A nanobody against a Eubacteriales acylphosphatase

The surface this nanobody covers on acylphosphatase from Eubacteriales is made almost entirely of beta strands. It mixes hydrophobic side chains with acidic, basic and neutral polar ones, and it leaves some backbone groups free for hydrogen bonding.

The target sequence is: MKRYYIIVEGRVQGVGFRYFVQSIAAGYGLTGWVRNLENGMVDMEVQGEDALIHKFMTAVRKGNHFIRVEDYSMKPIALGVDSKFKIKY

The starting nanobody sequence is: DVQLVESGGGLVQPGGSLRLSCAASGRTFSIKQMGWFRQAPGKEREFIGAILWKGGRTYYALSEKGRFTISRDNSKNTLYLQMNSLRPEDTAVYYCAAATLLYDASRFYKTYWGQGTLVTVSS

This is the structural model for those sequences.
Amino acid sequence: MKRYYIIVEGRVQGVGFRYFVQSIAAGYGLTGWVRNLENGMVDMEVQGEDALIHKFMTAVRKGNHFIRVEDYSMKPIALGVDSKFKIKY
Amino acid sequence: DVQLVESGGGLVQPGGSLRLSCAASGRTFSIKQMGWFRQAPGKEREFIGAILWKGGRTYYALSEKGRFTISRDNSKNTLYLQMNSLRPEDTAVYYCAAATLLYDASRFYKTYWGQGTLVTVSS
């Protein structure tokens, strides 16, 4: 069980990215949150099995026709308490 | 290690322009973003703006209103700050910073700092 703080940049706002992330996280049984930042980046905290978090990140970075992740950072953090993966406003 | 050297500071009259440079050397491939900060006498360090190194997108402090422009020369690993319409309240030491992680603009994690270059705006 691991938790990461993740921040991504690219074409990631106004393109359905937060719903895309939430869907993938739910499919892997991961918990946490995702949020738009005012600087155009998106940050998130993701908790679950470490192998599943890495699969999640691979799928997120792949994006889709509208979503383009140009770069990201990933930092381990302390475990938290979440019941689901939420979009945070 | 990343080493940062600022240059271009000096004395300038109100309404004038100045271009600051920051040359990066060392393990520059690890840089995720670079940015500019300033610290006026008696005040806390203030974020000005940053550039995302891989994609080249810039972003600025919410308080910044377009007098300053950040750019880079990829071939020289050099960051620039173009400052226009300078005012006495822009007098400060200007710092270049580089980070190996993407982070919120107000806080760079694992940050390397230059020594600073003084900008004085006075008639």
């Amino acid at each position: 069980m691991k938790r990461y703080y993740i921040i991504v940049e690219g074409r990631v706002q106004g393109v359905g990215f937060r719903y895309f992330v939430q869907s993938i996280a739910a499919g892997y049984g991961l918990t946490g949150w995702v949020r738009n930042l005012e600087n155009g980046m998106v940050d998130m905290e993701v908790q679950g099995e470490d192998a599943l978090i890495h699969k999640f990140m691979t799928a997120v970075r792949k994006g889709n026709h509208f979503i383009r992740v140009e770069d990201y950072s990933m930092k381990p953090i302390a475990l938290g308490v979440d019941s689901k993966f939420k979009i945070k406003y | 290690d990343v080493q940062l050297v600022e240059s271009g500071g000096g004395l300038v009259q109100p309404g004038g322009s100045l271009r600051l440079s920051c040359a990066a050397s060392g393990r520059t491939f690890s840089i995720k973003q670079m940015g500019w900060f300033r610290q006026a006498p008696g005040k806390e360090r203030e974020f000005i703006g940053a550039i995302l190194w891989k994609g080249g997108r810039t972003y600025y402090a919410l308080s910044e209103k377009g007098r300053f422009t950040i750019s880079r020369d990829n071939s020289k690993n050099t960051l620039y700050l173009q400052m226009n319409s300078l005012r006495p309240e822009d007098t400060a030491v200007y710092y270049c910073a580089a980070a190996t992680l993407l982070y919120d603009a107000s806080r760079f994690y694992k940050t390397y700092w230059g020594q600073g270059t003084l900008v004085t705006v006075s008639s």

All structures and binding outcomes here are computational estimates, and none has been measured. Residues are numbered sequentially along each chain, without an antibody numbering scheme.

At the start, the binder's CDR1 loop meets target Asp71 and Tyr72. CDR2 lies over Glu9, Gly10, Asn39, Met41 and Asp71, while CDR3 reaches across the strands carrying Tyr5, Ile7, Ser73 and Lys75. Each trial mutates the best design so far, called the parent, and is judged against it.

Trial 1 makes Y59T in CDR2. According to the structural model, it greatly decreases binding. Binder Tyr59 rests against target Asn39 and Met41, and with threonine the nanobody has no reliable placement. A short, branched side chain probably cannot cover the surface that the aromatic ring reaches.

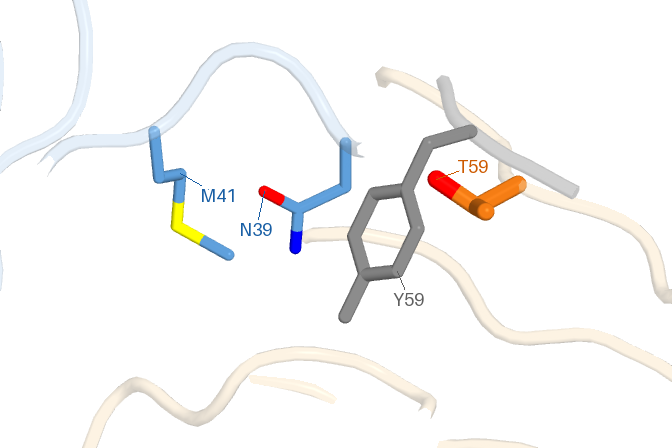
Y59T beside target Asn39 and Met41, with the old side chain gray, the new one orange and target residues blue. Dashes in these pictures mark polar contacts in a single prediction; the text counts only contacts that most of the models share.

Trial 2 makes L102I in CDR3. Its predicted effect on binding, judged against the parent, is a large reduction. Binder Leu102 sits among target Ile7, Glu9, Met41, Asp71 and Tyr72, and its backbone hydrogen bonds to Ser73. The variant gives no convincing complex. Isoleucine has the same size but branches nearer the backbone, which suggests that shape matters here.

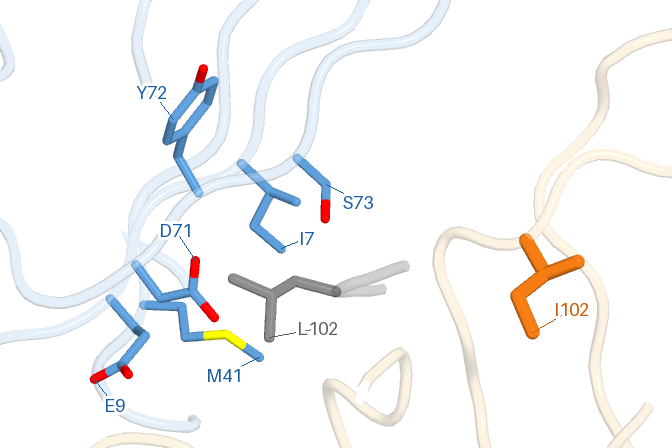
L102I laid onto the parent's pose, near target Ile7, Glu9, Met41 and Asp71 to Ser73.

Trial 3 makes R57T in CDR2. From what the model says, it likely diminishes binding. Binder Arg57 hydrogen bonds to the backbone of target Gly10, whereas threonine makes no lasting contact, presumably because it is too short to span the gap.

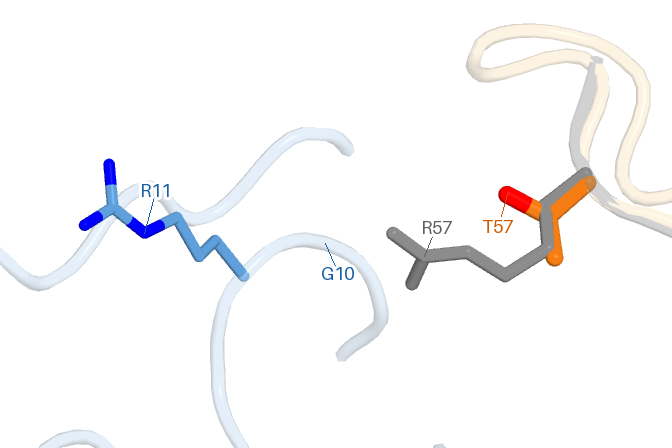
R57T with target Gly10 and Arg11.

Trial 4 makes L101F in CDR3, which the structural model says increases binding. Binder Leu101 packs only against target Ser73. Phenylalanine keeps that contact and extends to Tyr5, Ile7, Met74 and Lys75, so its broad ring appears to suit a patch spanning neighboring strands. Elsewhere, binder Gly55 gains a backbone hydrogen bond to target Glu9, and binder Leu102 settles against Ser73. L101F is carried forward.

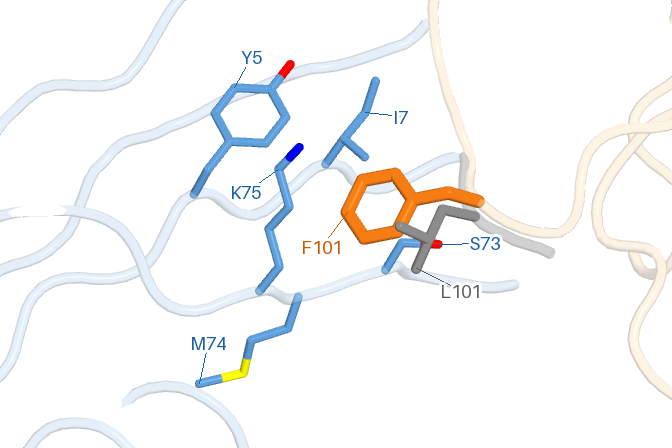
L101F with target Tyr5, Ile7, Ser73, Met74 and Lys75.

Trial 5 makes L52G in CDR2. The computed effect is a large reduction in binding. Binder Leu52 lies against target Glu9 and Met41, and the glycine variant cannot be placed with confidence. Glycine removes the side chain and loosens the backbone, but the contacts do not tell us which matters in this parent.

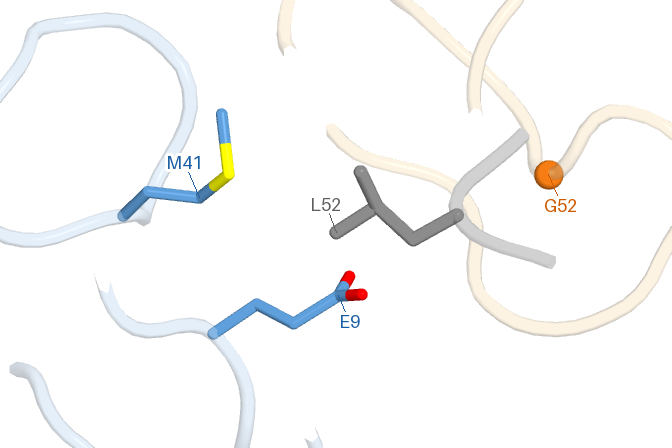
L52G with target Glu9 and Met41.

Trial 6 makes L52R at the same position. Going by the model, it likely weakens binding severely. Leucine's contacts with target Glu9 and Met41 again give way to an undefined complex. Arginine could in principle pair with Glu9, but a long, charged side chain may be hard to accommodate beside Met41.

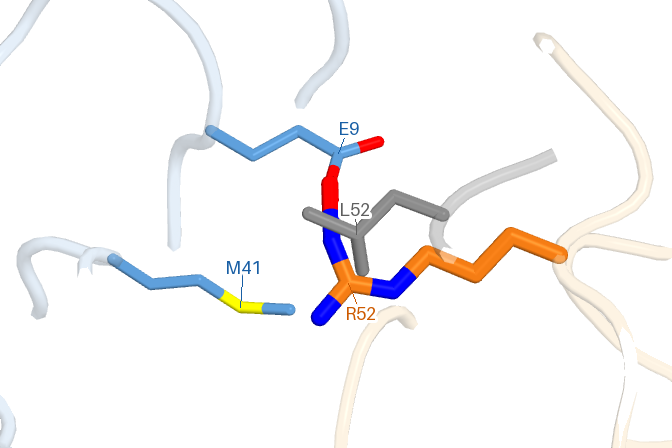
L52R with target Glu9 and Met41.

Trial 7 makes L102A. According to the structural model, binding falls sharply. Binder Leu102 now touches target Ile7, Glu9, Met41 and the stretch from Asp71 to Ser73, while alanine yields no dependable pose. Alanine could still offer the backbone hydrogen bond, so the missing side-chain bulk is the likelier cause.

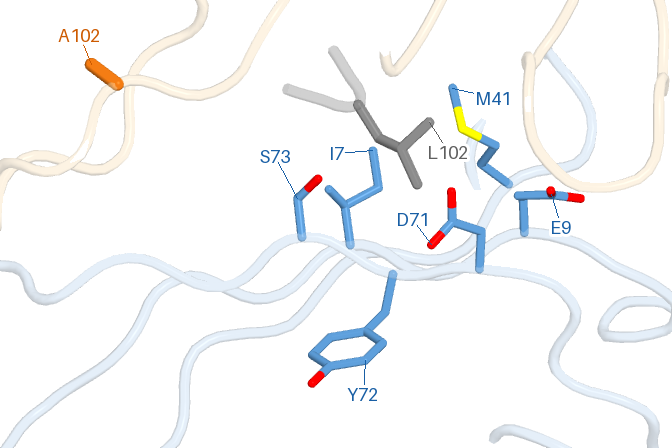
L102A laid onto the parent's pose, near target Ile7, Glu9, Met41 and Asp71 to Ser73.

Trial 8 combines K32R in CDR1 with L102W and R107G in CDR3. Their predicted effect is a large loss of binding. In the parent, Lys32 forms a salt bridge with target Asp71 and a hydrogen bond to the Tyr72 backbone, and binder Arg107 hydrogen bonds to target Tyr5. No trustworthy complex emerges for the variant. Tryptophan may crowd the Leu102 site, but the mutations cannot be judged separately.

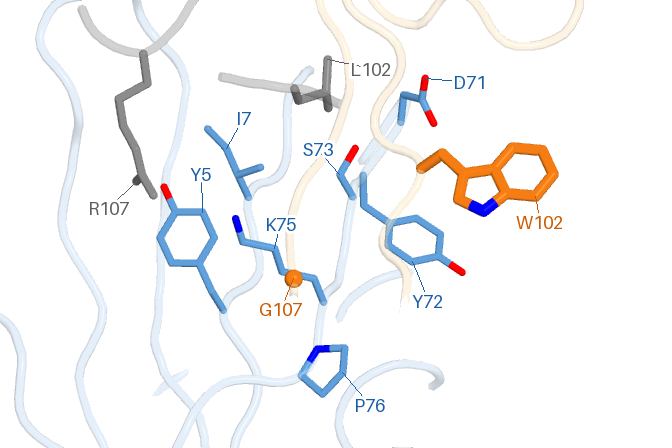
L102W and R107G laid onto the parent's pose, near target Tyr5, Ile7, Asp71 to Ser73 and Lys75.

Trial 9 makes K32N, R57S and F101M, one in each CDR. The model suggests that they greatly diminish binding, and it finds no settled pose. Asparagine removes the charge facing target Asp71, and methionine removes the ring beside target Tyr5 and Ile7. Serine replaces binder Arg57, which in this parent reaches the backbone of target Asn39 and lies against Gly40. Any of these losses could contribute.

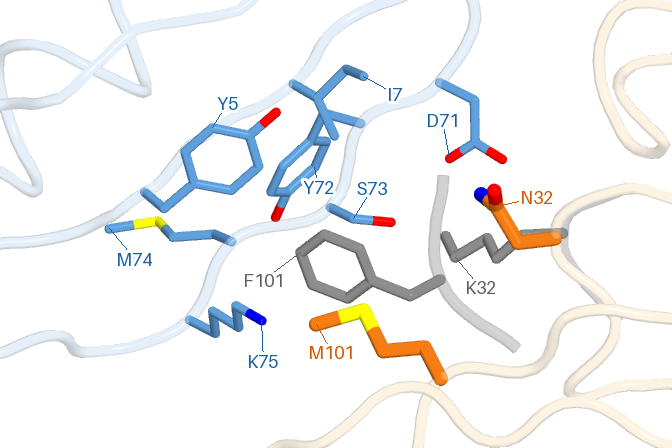
F101M and K32N laid onto the parent's pose, near target Tyr5, Ile7 and Asp71 to Lys75.

Trial 10 makes L52F, L102V and R107A. In the structural model, they decrease binding steeply, leaving the nanobody's position uncertain. The side chain facing target Glu9 and Met41 grows, the central leucine shrinks to a beta-branched valine, and the group that bonds to target Tyr5 disappears. The result agrees with the earlier sensitivity of binder Leu102 without isolating it.

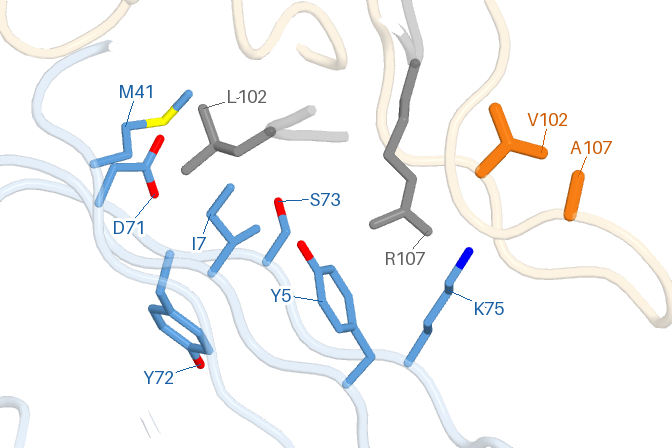
L102V and R107A laid onto the parent's pose, near target Tyr5, Ile7, Met41, Asp71 to Ser73 and Lys75.

Trial 11 makes G55S in CDR2. Judged against the parent, its predicted effect on binding is an improvement. Binder Gly55 meets target Glu9 through a backbone hydrogen bond. Serine also bonds to Glu9 and adds packing against Glu70, and a small hydroxyl side chain plausibly suits these acidic neighbors. Binder Arg57 gives up its bond to target Asn39 and leans on Gly10, while binder Tyr103 gains contact with target Tyr5. G55S joins L101F in the parent.

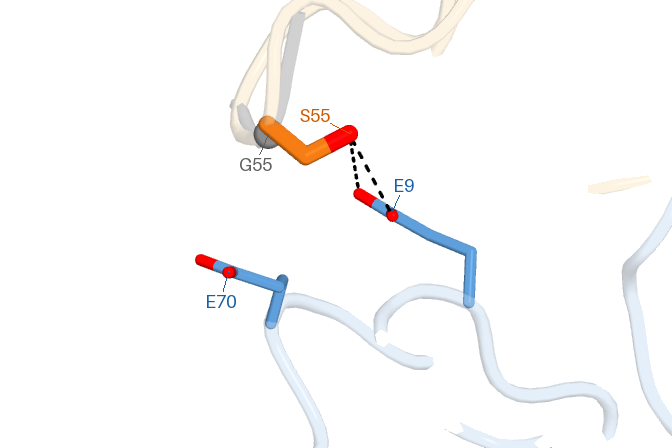
G55S with target Glu9 and Glu70.

Trial 12 combines L52G in CDR2 with Y109K and K110G in CDR3. From what the model says, they likely enhance binding. Where binder Leu52 meets target Glu9 and Met41, glycine only grazes Glu9. Binder Tyr109 brushes target Lys75, but Lys109 has no persistent contact, and position 110 has none before or after.

The gains appear at other positions. Binder Ser55 shifts its packing from target Glu70 to Glu9, binder Tyr59 hydrogen bonds to Glu9, and binder Asp104 meets target Leu37. Meanwhile, binder Leu102 and Tyr103 lose their packing against target Ile7 and Tyr5, respectively. Removing Leu52 may let its neighbors close around Glu9, yet L52G alone is strongly unfavorable in trial 5. The difference could lie in Ser55, the CDR3 mutations or both, so a mutation has to be judged in its context. All three are carried forward.

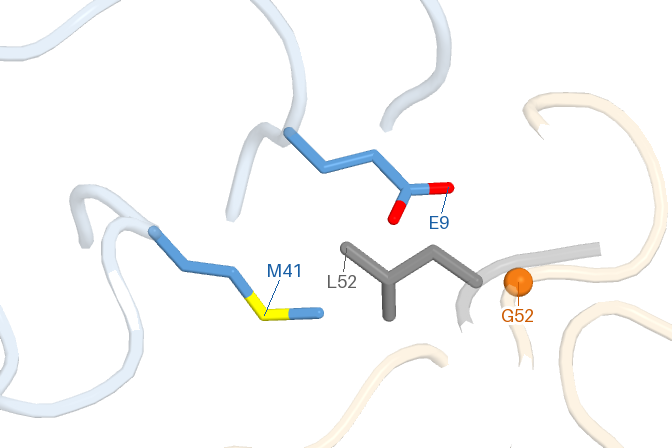
L52G with target Glu9 and Met41.

Trial 13 makes R57E and Y59P in CDR2 and A105T in CDR3. According to the structural model, they greatly decrease binding. Binder Arg57 now bonds to the backbone of target Gly10 and forms a salt bridge with Glu70. Glutamate pairs with target Arg68 instead, but brings a like charge close to Glu70. Proline keeps Tyr59's contact with target Asn39 and loses Glu9 and Met41, while binder residue 105 skims Asn39 either way.

Binder Asp104 also loses its hydrogen bond to target Asn39. Repulsion and the missing ring probably outweigh the gains, which include a salt bridge from binder Lys54 to target Asp71 and packing of binder Leu102 against target Ile7 and Val8.

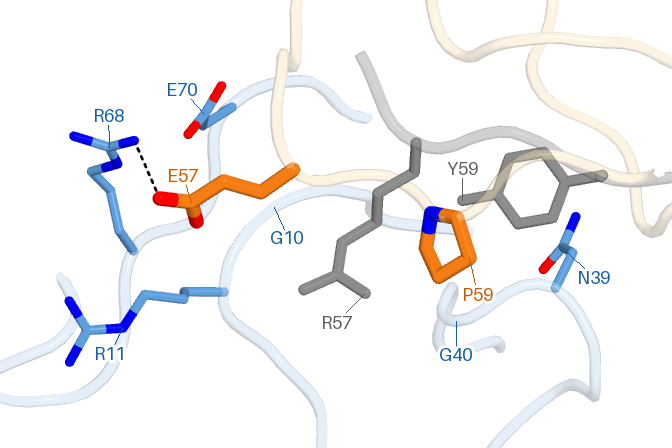
R57E and Y59P, with the parent laid onto the new pose, near target Gly10, Asn39, Arg68 and Glu70.

Trial 14 makes D104S in CDR3. Its computed effect on binding is about neutral. Binder Asp104 rests on target Leu37 and hydrogen bonds to Asn39, whereas serine makes only glancing contact with these and with Ile7 and Met41. Binder Arg57 also comes near the like-charged target Arg68. The contacts do not explain why this costs so little. The parent keeps Asp104.

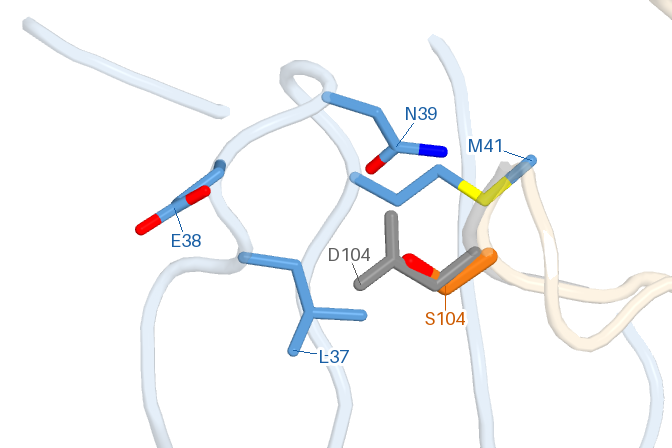
D104S with target Leu37, Glu38, Asn39 and Met41.

Trial 15 makes S55N, L102R and A105G. The model indicates that they likely diminish binding severely, with no clear pose. In the parent, Ser55 bonds to target Glu9, Leu102 fits against target Glu9 and Asp71 to Ser73, and Ala105 just reaches target Asn39. Arginine may fit the leucine site poorly despite the nearby acids, although the other mutations could share the cost.

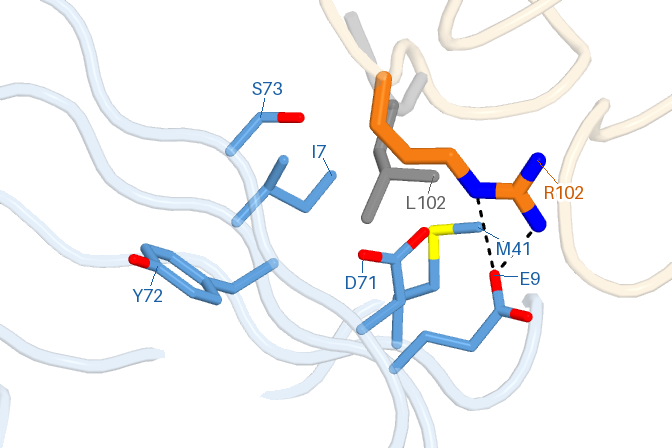
L102R with target Ile7, Glu9, Met41 and Asp71 to Ser73.

Trial 16 makes K32H, which strongly decreases binding in the structural model. Binder Lys32 links target Asp71 and the Tyr72 backbone, and the histidine variant has no reliable placement. Histidine is shorter and mostly uncharged at neutral pH, so it probably lacks both the reach and the charge.

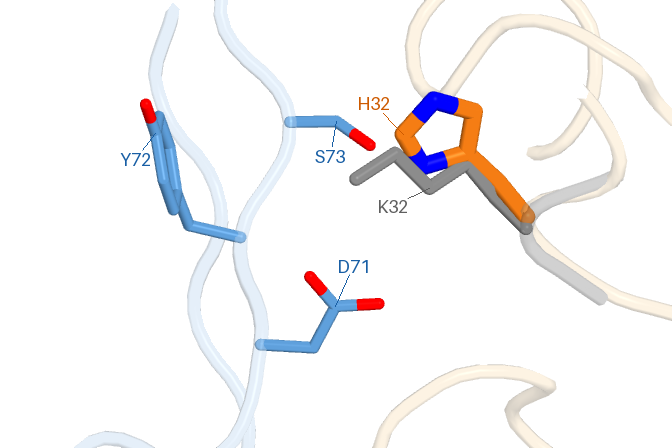
K32H laid onto the parent's pose, near target Asp71, Tyr72 and Ser73.

Trial 17 makes K54R in CDR2. Against the parent, the predicted effect is roughly neutral. Binder Lys54 lies against target Asp71, and arginine keeps that contact while adding a salt bridge. Asp71 already pairs with binder Lys32, so another positive partner may add little. Lys54 stays.

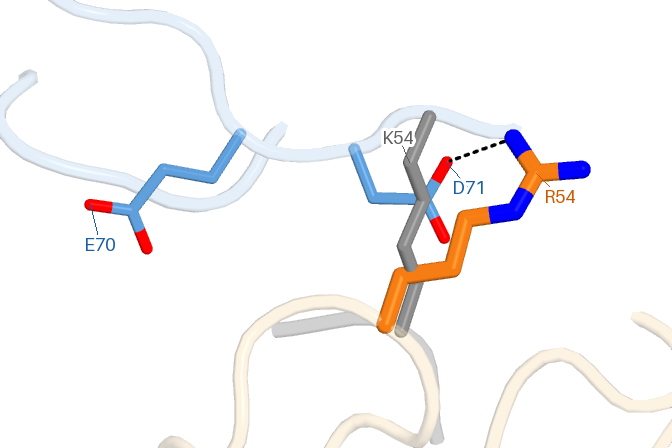
K54R with target Glu70 and Asp71.

Trial 18 makes K32Y, F101W and D104R. From what the model says, they likely reduce binding by a wide margin, and the complex is left unresolved. Tyrosine removes the charge paired with target Asp71, tryptophan enlarges the ring by target Tyr5 and Ile7, and arginine reverses the charge beside target Leu37 and Asn39. Their individual effects are unknown.

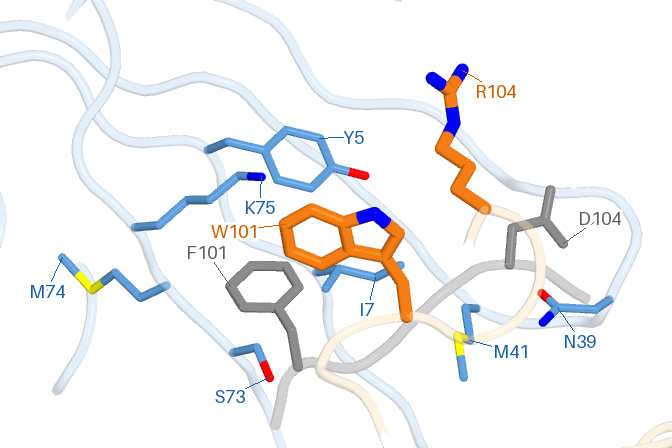
F101W and D104R laid onto the parent's pose, near target Tyr5, Ile7, Asn39, Met41 and Ser73 to Lys75.

Trial 19 makes K32R alone. According to the structural model, it decreases binding. Arginine keeps lysine's salt bridge to target Asp71 and its hydrogen bond to the Tyr72 backbone, and binder Lys54 gains a salt bridge to Asp71. These contacts do not account for the decline, though the bulkier guanidinium group may fit less comfortably. Lys32 stays.

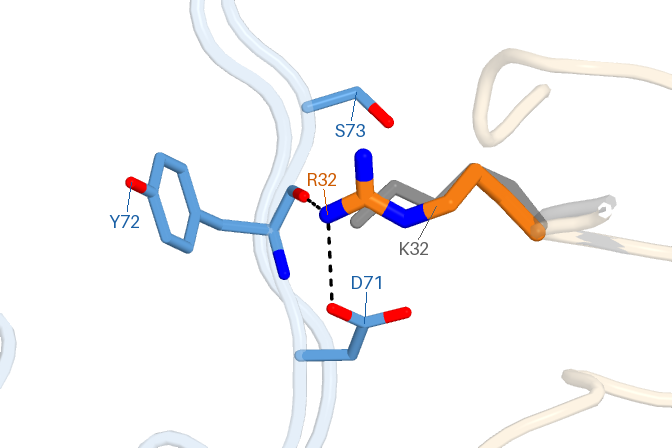
K32R with target Asp71, Tyr72 and Ser73.

The best design overall comes from trial 12. It carries L52G, G55S, L101F, Y109K and K110G, has a confidently modelled interface, and is predicted to bind far better than the start.

Its sequence is: DVQLVESGGGLVQPGGSLRLSCAASGRTFSIKQMGWFRQAPGKEREFIGAIGWKSGRTYYALSEKGRFTISRDNSKNTLYLQMNSLRPEDTAVYYCAAATFLYDASRFKGTYWGQGTLVTVSS

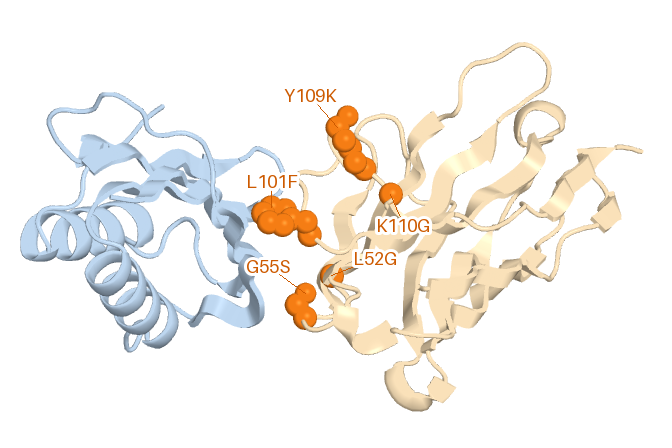
The whole final complex, with the target pale blue, the binder pale orange and side chains that differ from the start as orange spheres.

Against this target, the predictions favor a hydrophobic pair in CDR3 surrounded by polar contacts. Binder position 101 does better with phenylalanine than leucine, spreading over target Tyr5, Ile7 and Ser73 to Lys75. Position 102 favors leucine, with its backbone bonded to target Ser73. In CDR1, position 32 favors lysine for target Asp71 and the Tyr72 backbone.

In CDR2, the predictions favor a small polar serine at 55 and an aromatic tyrosine at 59, both bonded to target Glu9, and a long, positive arginine at 57 for target Gly10 and Glu70. Binder position 54 accepts lysine or arginine, and 104 accepts aspartate or serine. Glycine at 52 is favored only in the company of Ser55, Lys109 and Gly110. The changes to avoid, on these predictions, are reshaping or shrinking binder Leu102, replacing Lys32, shortening Arg57 or Tyr59, placing arginine at 52, and probably bringing a negative charge close to target Glu70.